Designing a nanobody against an ETS domain-containing protein

The site on this ETS domain-containing protein mixes oily side chains with amides and charged groups across helices, strands and loops. A binder faces the problem of covering nonpolar surface without stranding polar groups that would otherwise bond to water.

Target sequence, possibly one domain of the protein: NGPIQLWQFLLDLLMNPNYCHVIAWTGDGWEFKLINPDKVAELWGRQKCKPKMNYEKLSRGLRYYYDKKIIIKTAGKRYVYRFICDMKQLVMSDSPSEL

Starting nanobody: EVQLVESGGGVVQPGGSLRLSCAASGFTNNFGNMYWYRQAAGIERELIASIDSFGVKNYVDSVKGRFTISRDNSENTMYLQMNSLRAEDTGLYYCAKYDITQTDGDYPTLTIRLVWGQGTLVTVSS

The predicted pose of the binder on its target:
């Protein structure tokens, strides 16, 4: 349906190895880090046609997900978040062959 | 219903060119990566190129400099321009894209599935 959601966008970036120096899984379950949060926000702004998008605004969008049980922030770690919804078939959707 | 439809395959002589198209429809995530794979007879499909919605491209070494991937986000269509074709490029060419959806209900689940087109045949022969 509707327009692209922030969680979908983040997941797509995480699945794309070209962006591994911008956003990456930490290796602890579904935990991820915004390695370059300003760049992530810039890319999100390009996707939404919002050129003034920044990390402050993006992080407010992430806080919306806490009540929705989609994403939470990892306490005590800057820019670290975790998907807490049930993540089915992510393992079965192996990354494409090496490029 | 999510769907990928390839077109543009055909018979061409070595050194020739072909342009493949892949039209995507029904995806909830129109921005994600799109991929070209190829499959020669008796061999597993191999990934040859990828492109994201920002235009970042990747190629395997065997096609670098000869193939160019491109994407028109307004038409939700990906292209593969194949130049300097060789006999070893013969095969069935597929496009692929991940479909990422969320199920409804009390216990929501994110589902990630790689969707394939039907393939378009490229034959390079003298």
């Amino acid at each position: 349906n509707g327009p692209i959601q922030l969680w979908q966008f983040l997941l797509d970036l995480l699945m794309n190895p070209n962006y591994c120096h911008v956003i990456a899984w930490t290796g602890d379950g579904w935990e991820f880090k915004l390695i370059n949060p300003d760049k992530v926000a810039e890319l999100w702004g390009r996707q939404k046609c919002k050129p003034k998008m920044n990390y402050e605004k993006l992080s407010r969008g992430l806080r919306y997900y806490y009540d929705k049980k989609i994403i939470i922030k990892t306490a005590g770690k800057r820019y670290v978040y975790r998907f807490i919804c049930d993540m089915k078939q992510l393992v079965m959707s192996d990354s494409p062959s090496e490029l | 219903e999510v769907q990928l439809v390839e077109s543009g395959g055909g018979v061409v002589q070595p050194g020739g060119s072909l342009r493949l198209s892949c039209a995507a429809s029904g995806f909830t995530n129109n921005f994600g990566n799109m991929y070209w794979y190829r499959q020669a007879a008796g061999i597993e499909r191999e990934l040859i190129a990828s492109i994201d919605s920002f235009g970042v491209k990747n190629y395997v070494d065997s096609v670098k400099g000869r193939f160019t991937i491109s994407r028109d986000n307004s038409e939700n269509t990906m292209y593969l321009q194949m130049n300097s074709l060789r006999a070893e490029d013969t095969g069935l060419y597929y496009c692929a894209k991940y479909d990422i959806t969320q199920t409804d209900g009390d216990y929501p689940t994110l589902t990630i599935r790689l969707v394939w087109g039907q393939g378009t045949l490229v034959t390079v022969s003298s």

All structures and binding effects here come from computation rather than measurement. Numbering is sequential along each chain, not an antibody scheme. Each mutant is built on, and compared with, the best design so far.

What does p.Phe31Tyr do in the binder's first binding loop, CDR1?

Result: Predicted binding is about the same, and the starting design stays. Phe31 lies against target Ile4, Gln8, Phe9, Asp12 and Gln47, whereas tyrosine only grazes Gln47. A new hydrogen bond from binder Ser53 to target Gln47 may offset some of the loss.

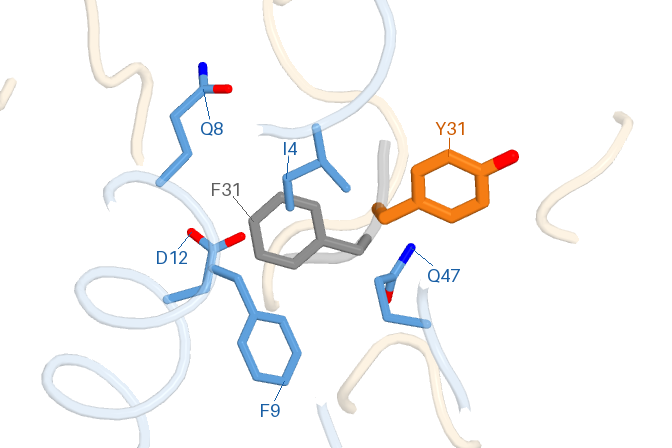
The p.Phe31Tyr site, with the old side chain gray, the new one orange, and target Ile4, Gln8, Phe9, Asp12 and Gln47 blue. These views use one predicted model apiece and draw its polar contacts as dashes; the discussion ignores those that don't recur across predictions.

What happens with p.Val56Tyr and p.Tyr59Met in CDR2, plus p.Ile112Trp in CDR3?

Result: The combination is predicted to impair binding and is dropped. Beforehand, Val56 meets target Asn18, Tyr59 brushes target Leu99, and Ile112 rests on target Leu11 and Met15. The mutant cannot be placed reliably. The new rings may crowd the interface, but no single mutation can be blamed.

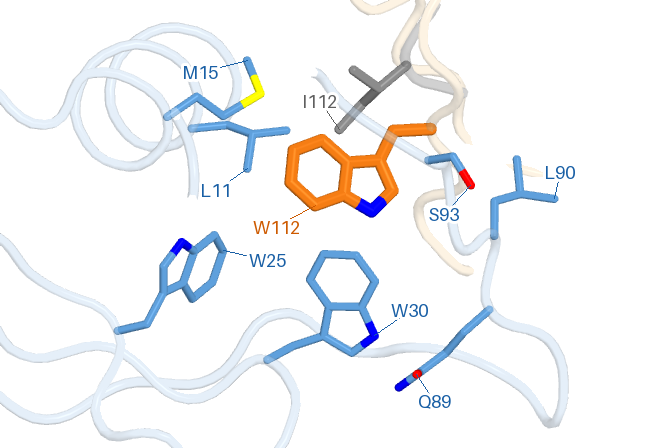
The p.Ile112Trp site with target Leu11, Met15, Trp30 and Leu90.

Does p.Pro108Thr in CDR3 make a difference?

Result: Modelled binding is essentially unchanged, so proline stays. Its faint contacts with target Cys85 and Asp86 become packing against Cys85 and a hydrogen bond between backbones with Asp86, yet these bring no clear benefit here.

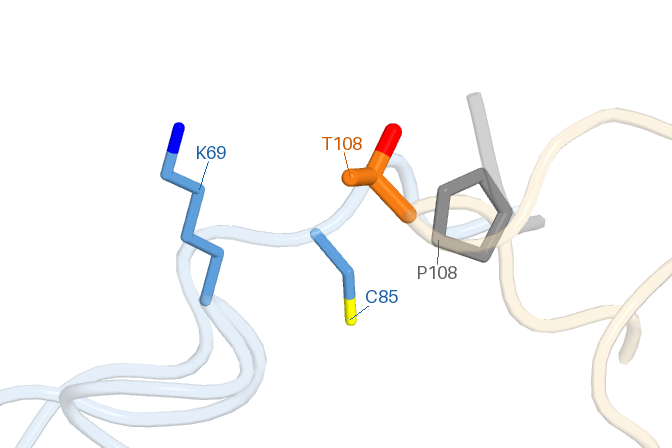
The p.Pro108Thr site with target Lys69 and Cys85.

How do p.Phe31Ala and p.Asn33Asp in CDR1 fare with p.Ile100Val in CDR3?

Result: Together they impair predicted binding and are discarded. Originally Phe31 covers the patch around target Phe9, Asn33 hydrogen-bonds to target Asn16, and Ile100 sits against target Trp7 and Leu11. No dependable arrangement emerges afterward. Lost nonpolar bulk could contribute, as could a new negative charge near target Asp12.

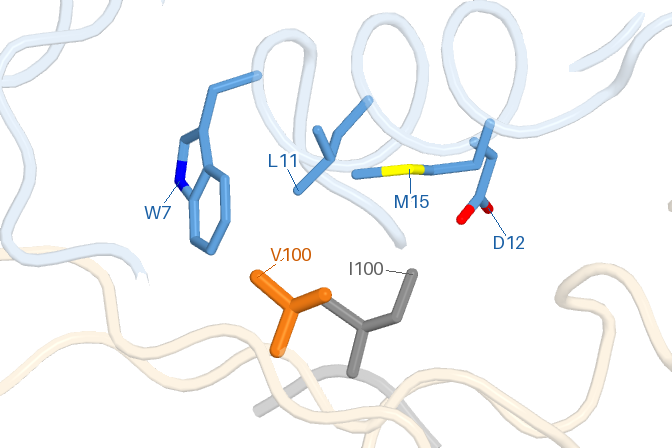
The p.Ile100Val site with target Trp7, Leu11, Asp12 and Met15.

What about p.Asn33Ile in CDR1 with p.Gln102Arg and p.Leu114Val in CDR3?

Result: This set is predicted to improve binding, and all three mutations enter the best design so far. Ile33 still touches target Asn16 but gives up the hydrogen bond. Arg102 keeps glutamine's contact with target Trp7, while also reaching target Ile70 and bonding to the backbone of target Lys69. Val114 skims target Leu90 through Ser93, where leucine has no steady partner. Arginine's reach may help, though the three effects are not separated.

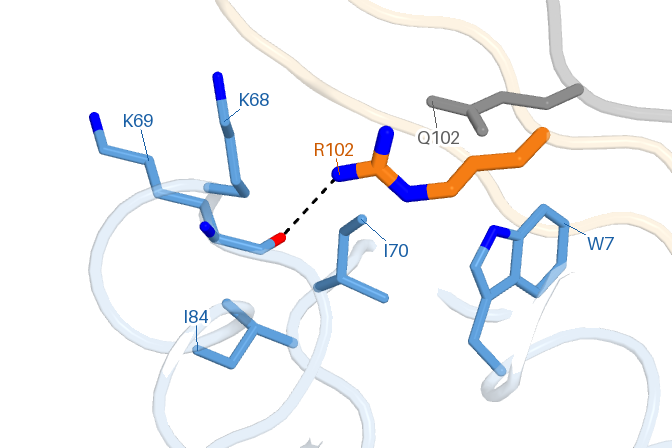
The p.Gln102Arg site with target Trp7, Lys69 and Ile70.

What follows from p.Tyr107Arg in CDR3?

Result: Little changes in predicted binding, and tyrosine is retained. It only brushes target Asp86, and arginine finds no lasting contact despite carrying the opposite charge to that aspartate.

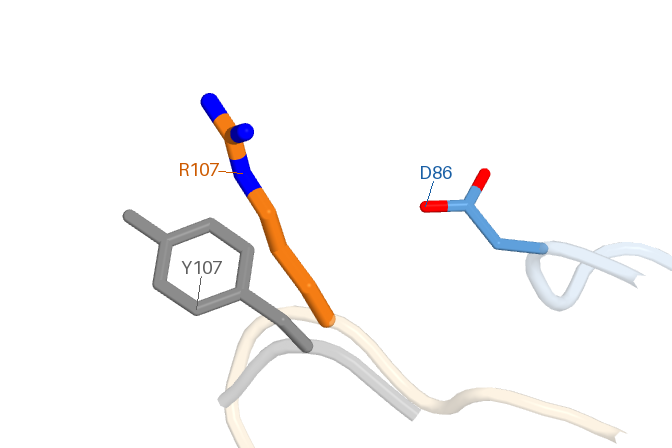
The p.Tyr107Arg site with target Asp86.

How does CDR3 respond to p.Arg102Asn, p.Pro108Thr and p.Val114Leu together?

Result: Computed binding holds level, and none is kept. Asn102 loses arginine's contacts, Thr108 preserves a backbone bond to target Asp86, and Leu114 remains peripheral. Binder Tyr107 now lies against target Trp7 and Ile70, possibly filling in for the arginine.

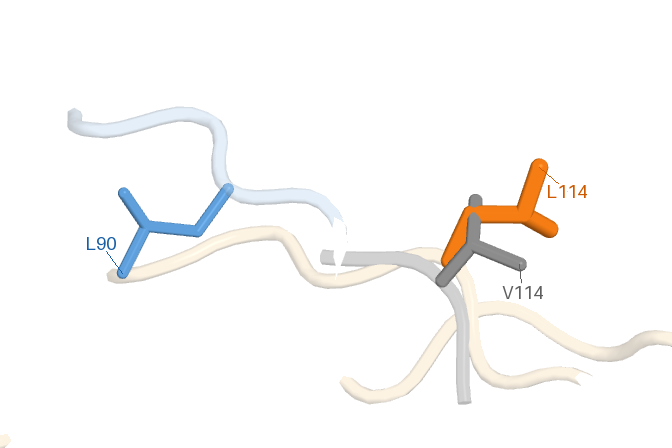
The p.Val114Leu site with target Leu90.

Does p.Phe27Leu in CDR1 matter?

Result: The prediction is much the same, so Phe27 stays. Either side chain only grazes target Asn1, suggesting a position on the rim. Binder Asp52 gains a hydrogen bond to target Asn18 without evident benefit.

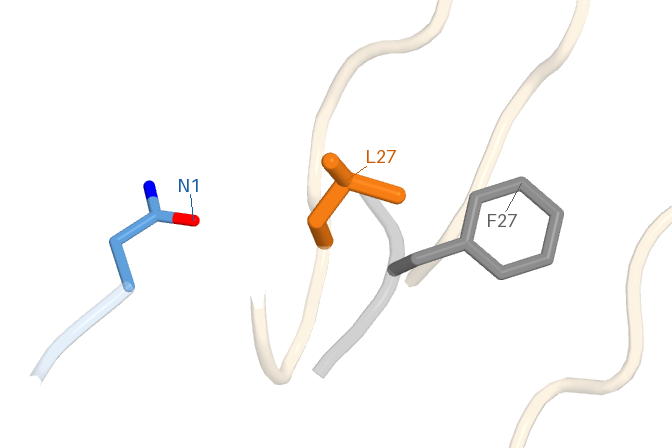
The p.Phe27Leu site with target Asn1.

What comes of p.Ile33Thr, p.Val56Tyr and p.Val114Phe, one in each binding loop?

Result: Binding is predicted to be impaired, and the set is dropped. Thr33 trades contact with target Asn16 for hydrogen bonds to target Asp12. Tyr56 reaches target Arg46 instead of skimming target Asn18 and Tyr19, while Phe114 remains marginal. Binder Asp52 loses its bond to target Asn16. Both mutants containing Tyr56 fare worse, which casts suspicion on it without isolating it.

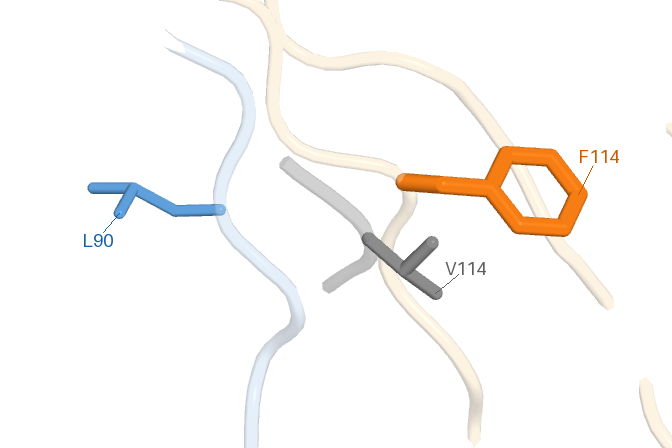
The p.Val114Phe site with target Leu90.

What does p.Pro108Thr do alone, now that the binder carries Ile33, Arg102 and Val114?

Result: Here it is predicted to improve binding, and it is carried forward. Threonine keeps the backbone bond to target Asp86 and adds packing against target Cys85. Binder Phe31, Phe54 and Val56 gain contacts with target Phe9, Arg46 and Asn18, respectively, although binder Arg102 leaves target Ile70. Since earlier mutants with Thr108 show no gain, its value seems to depend on the surrounding sequence.

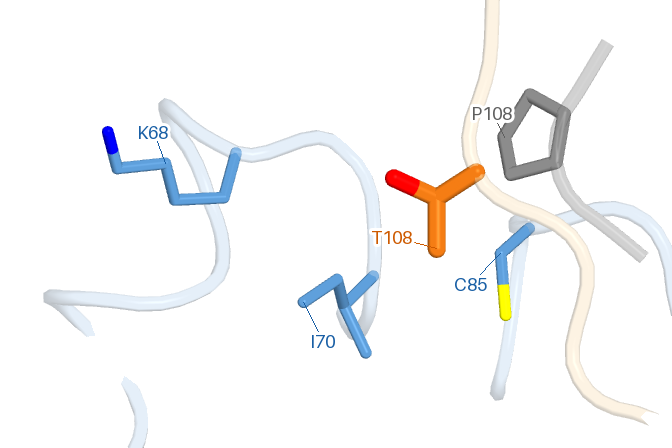
The p.Pro108Thr site with target Lys68, Ile70 and Cys85.

What is the effect of p.Asn58Asp in CDR2?

Result: It is predicted to impair binding severely and is rejected. Asn58 hydrogen-bonds to target Asn18, while the mutant has no trustworthy placement. Aspartate is similar in shape but adds a negative charge and lacks the amide's hydrogen-bond donor, and either difference might be responsible.

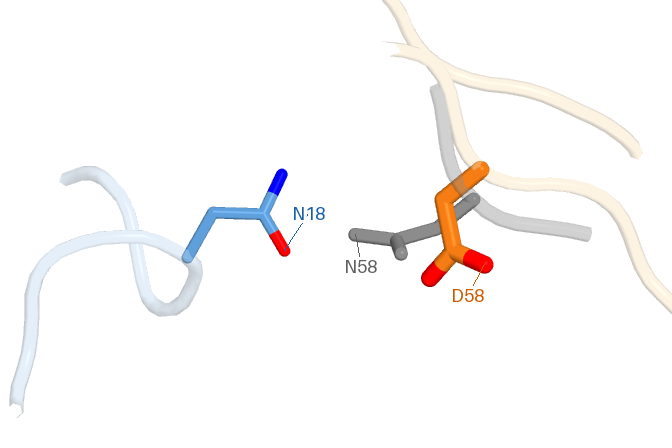
The p.Asn58Asp site with target Asn18.

How does p.Tyr35Phe in CDR1 compare?

Result: Removing the hydroxyl leaves predicted binding about where it is, and tyrosine stays. Tyr35 leans on target Leu99, whereas phenylalanine makes no consistent contact, so that interaction appears dispensable.

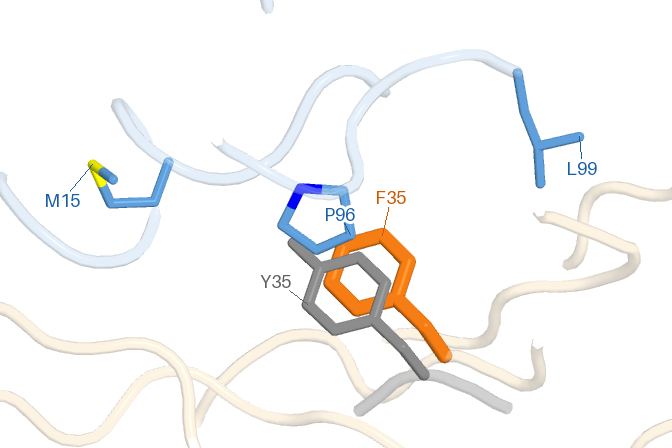
The p.Tyr35Phe site with target Met15, Pro96 and Leu99.

What happens with p.Leu110Asp in CDR3?

Result: Predicted binding is greatly impaired, so leucine remains. It nestles among target Trp7, Phe83, Cys85 and Met87, while its backbone pairs with those of target Asp86 and Lys88. The mutant yields no reliable complex, plausibly because burying a charge in this oily pocket is costly.

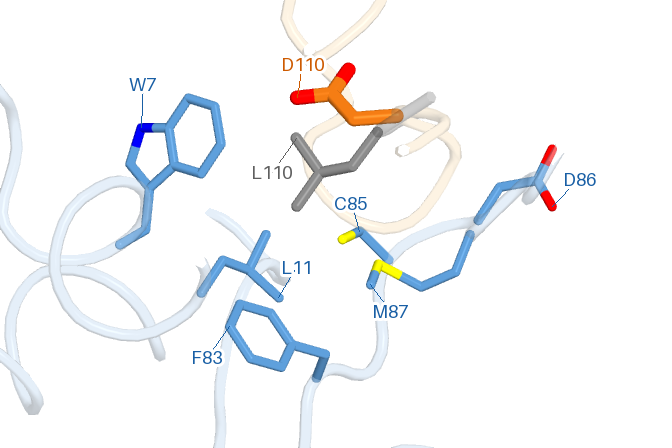
The p.Leu110Asp mutant laid onto the earlier design's pose, with target Trp7, Phe83, Cys85 and Met87.

What about p.Asn58Leu in CDR2 with p.Thr111Gln and p.Ile112Asn in CDR3?

Result: These are predicted to impair binding sharply, and none is kept. Beforehand, Asn58 bonds to target Asn18 and Thr111 touches target Leu90. Ile112 lies against target Leu11, Met15 and Gln89, with backbone bonds to target Lys88 and Leu90. The mutant's position is uncertain. Losing a polar partner at one spot and making an oily contact polar at another could both hurt.

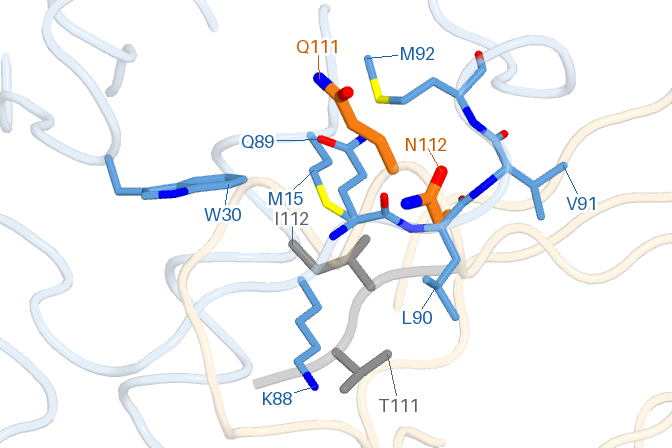
The p.Ile112Asn and p.Thr111Gln sites laid onto the earlier design's pose, with target Met15, Lys88, Gln89 and Leu90.

Does p.Arg113Leu in CDR3 alter anything?

Result: The mutation strongly impairs modelled binding and is discarded. Both residues contact target Leu90, but the binder shifts. Its Tyr107 and Thr108 lose packing against target Asp86 and Cys85, respectively, and its Thr109 loses a hydrogen bond to Asp86. Arginine may therefore help position the loop.

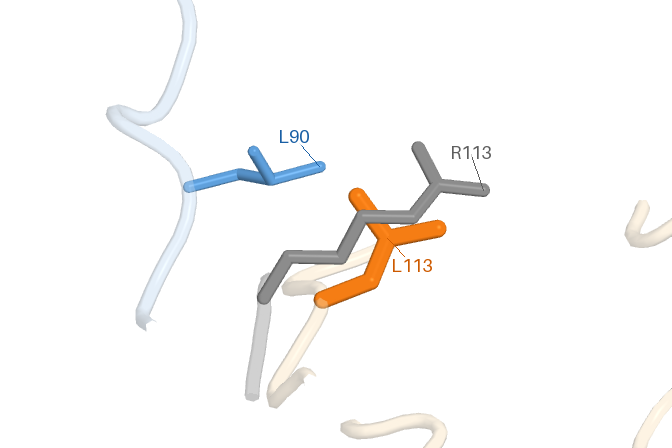
The p.Arg113Leu site with target Leu90.

What does p.Leu110Ile do in CDR3?

Result: It is predicted to improve binding and is adopted. Isoleucine meets the same target residues, Trp7, Phe83, Cys85 and Met87, and keeps the same backbone bonds. The contacts do not explain the gain, though branching nearer the backbone may suit a strand-like shape.

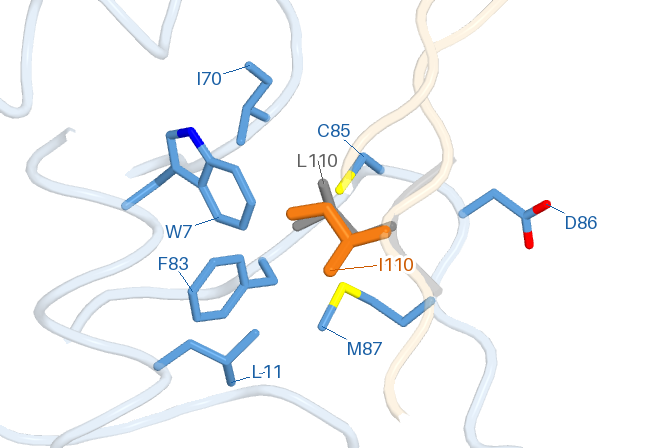
The p.Leu110Ile site with target Trp7, Phe83, Cys85 and Met87.

The best design overall carries p.Asn33Ile, p.Gln102Arg, p.Pro108Thr, p.Leu110Ile and p.Leu114Val. It is predicted to bind far better than the start, with a confidently modelled interface.

Final sequence: EVQLVESGGGVVQPGGSLRLSCAASGFTNNFGIMYWYRQAAGIERELIASIDSFGVKNYVDSVKGRFTISRDNSENTMYLQMNSLRAEDTGLYYCAKYDITRTDGDYTTITIRVVWGQGTLVTVSS

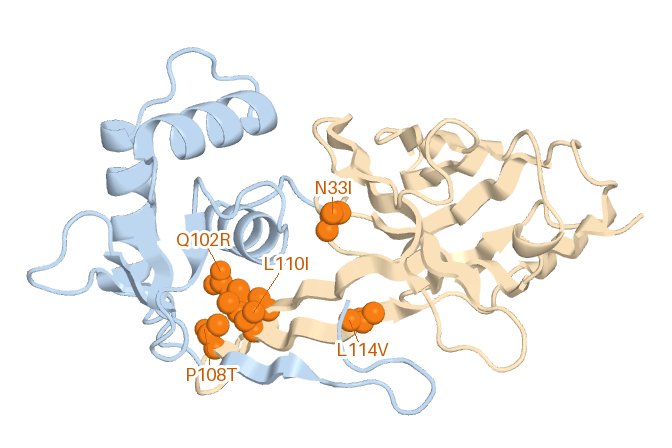
The whole final complex, with the target pale blue, the binder pale orange, and side chains that differ from the start as orange spheres.

The predictions favor a CDR3 whose backbone pairs with target Asp86, Lys88 and Leu90 while branched, oily side chains cover the neighboring surface. Binder Ile110 fills the pocket by target Trp7 and Phe83, and binder Ile100 and Ile112 cover target Leu11. Around them, the binder does best with Arg113 and, in the presence of Ile33, Arg102 and Val114, with Thr108. In the other loops, binder Phe31 and Phe54 bring aromatic rings to target Phe9, while binder Asp52 and the neutral amide of Asn58 supply hydrogen bonds to target Asn16, Asn18 and Tyr19.

The predictions argue against aspartate at binder positions 58 and 110, and leucine at 113. Less certainly, because the evidence comes from combined mutations, they disfavor tyrosine at 56, leucine at 58, tryptophan or asparagine at 112, and smaller side chains at 31 and 100.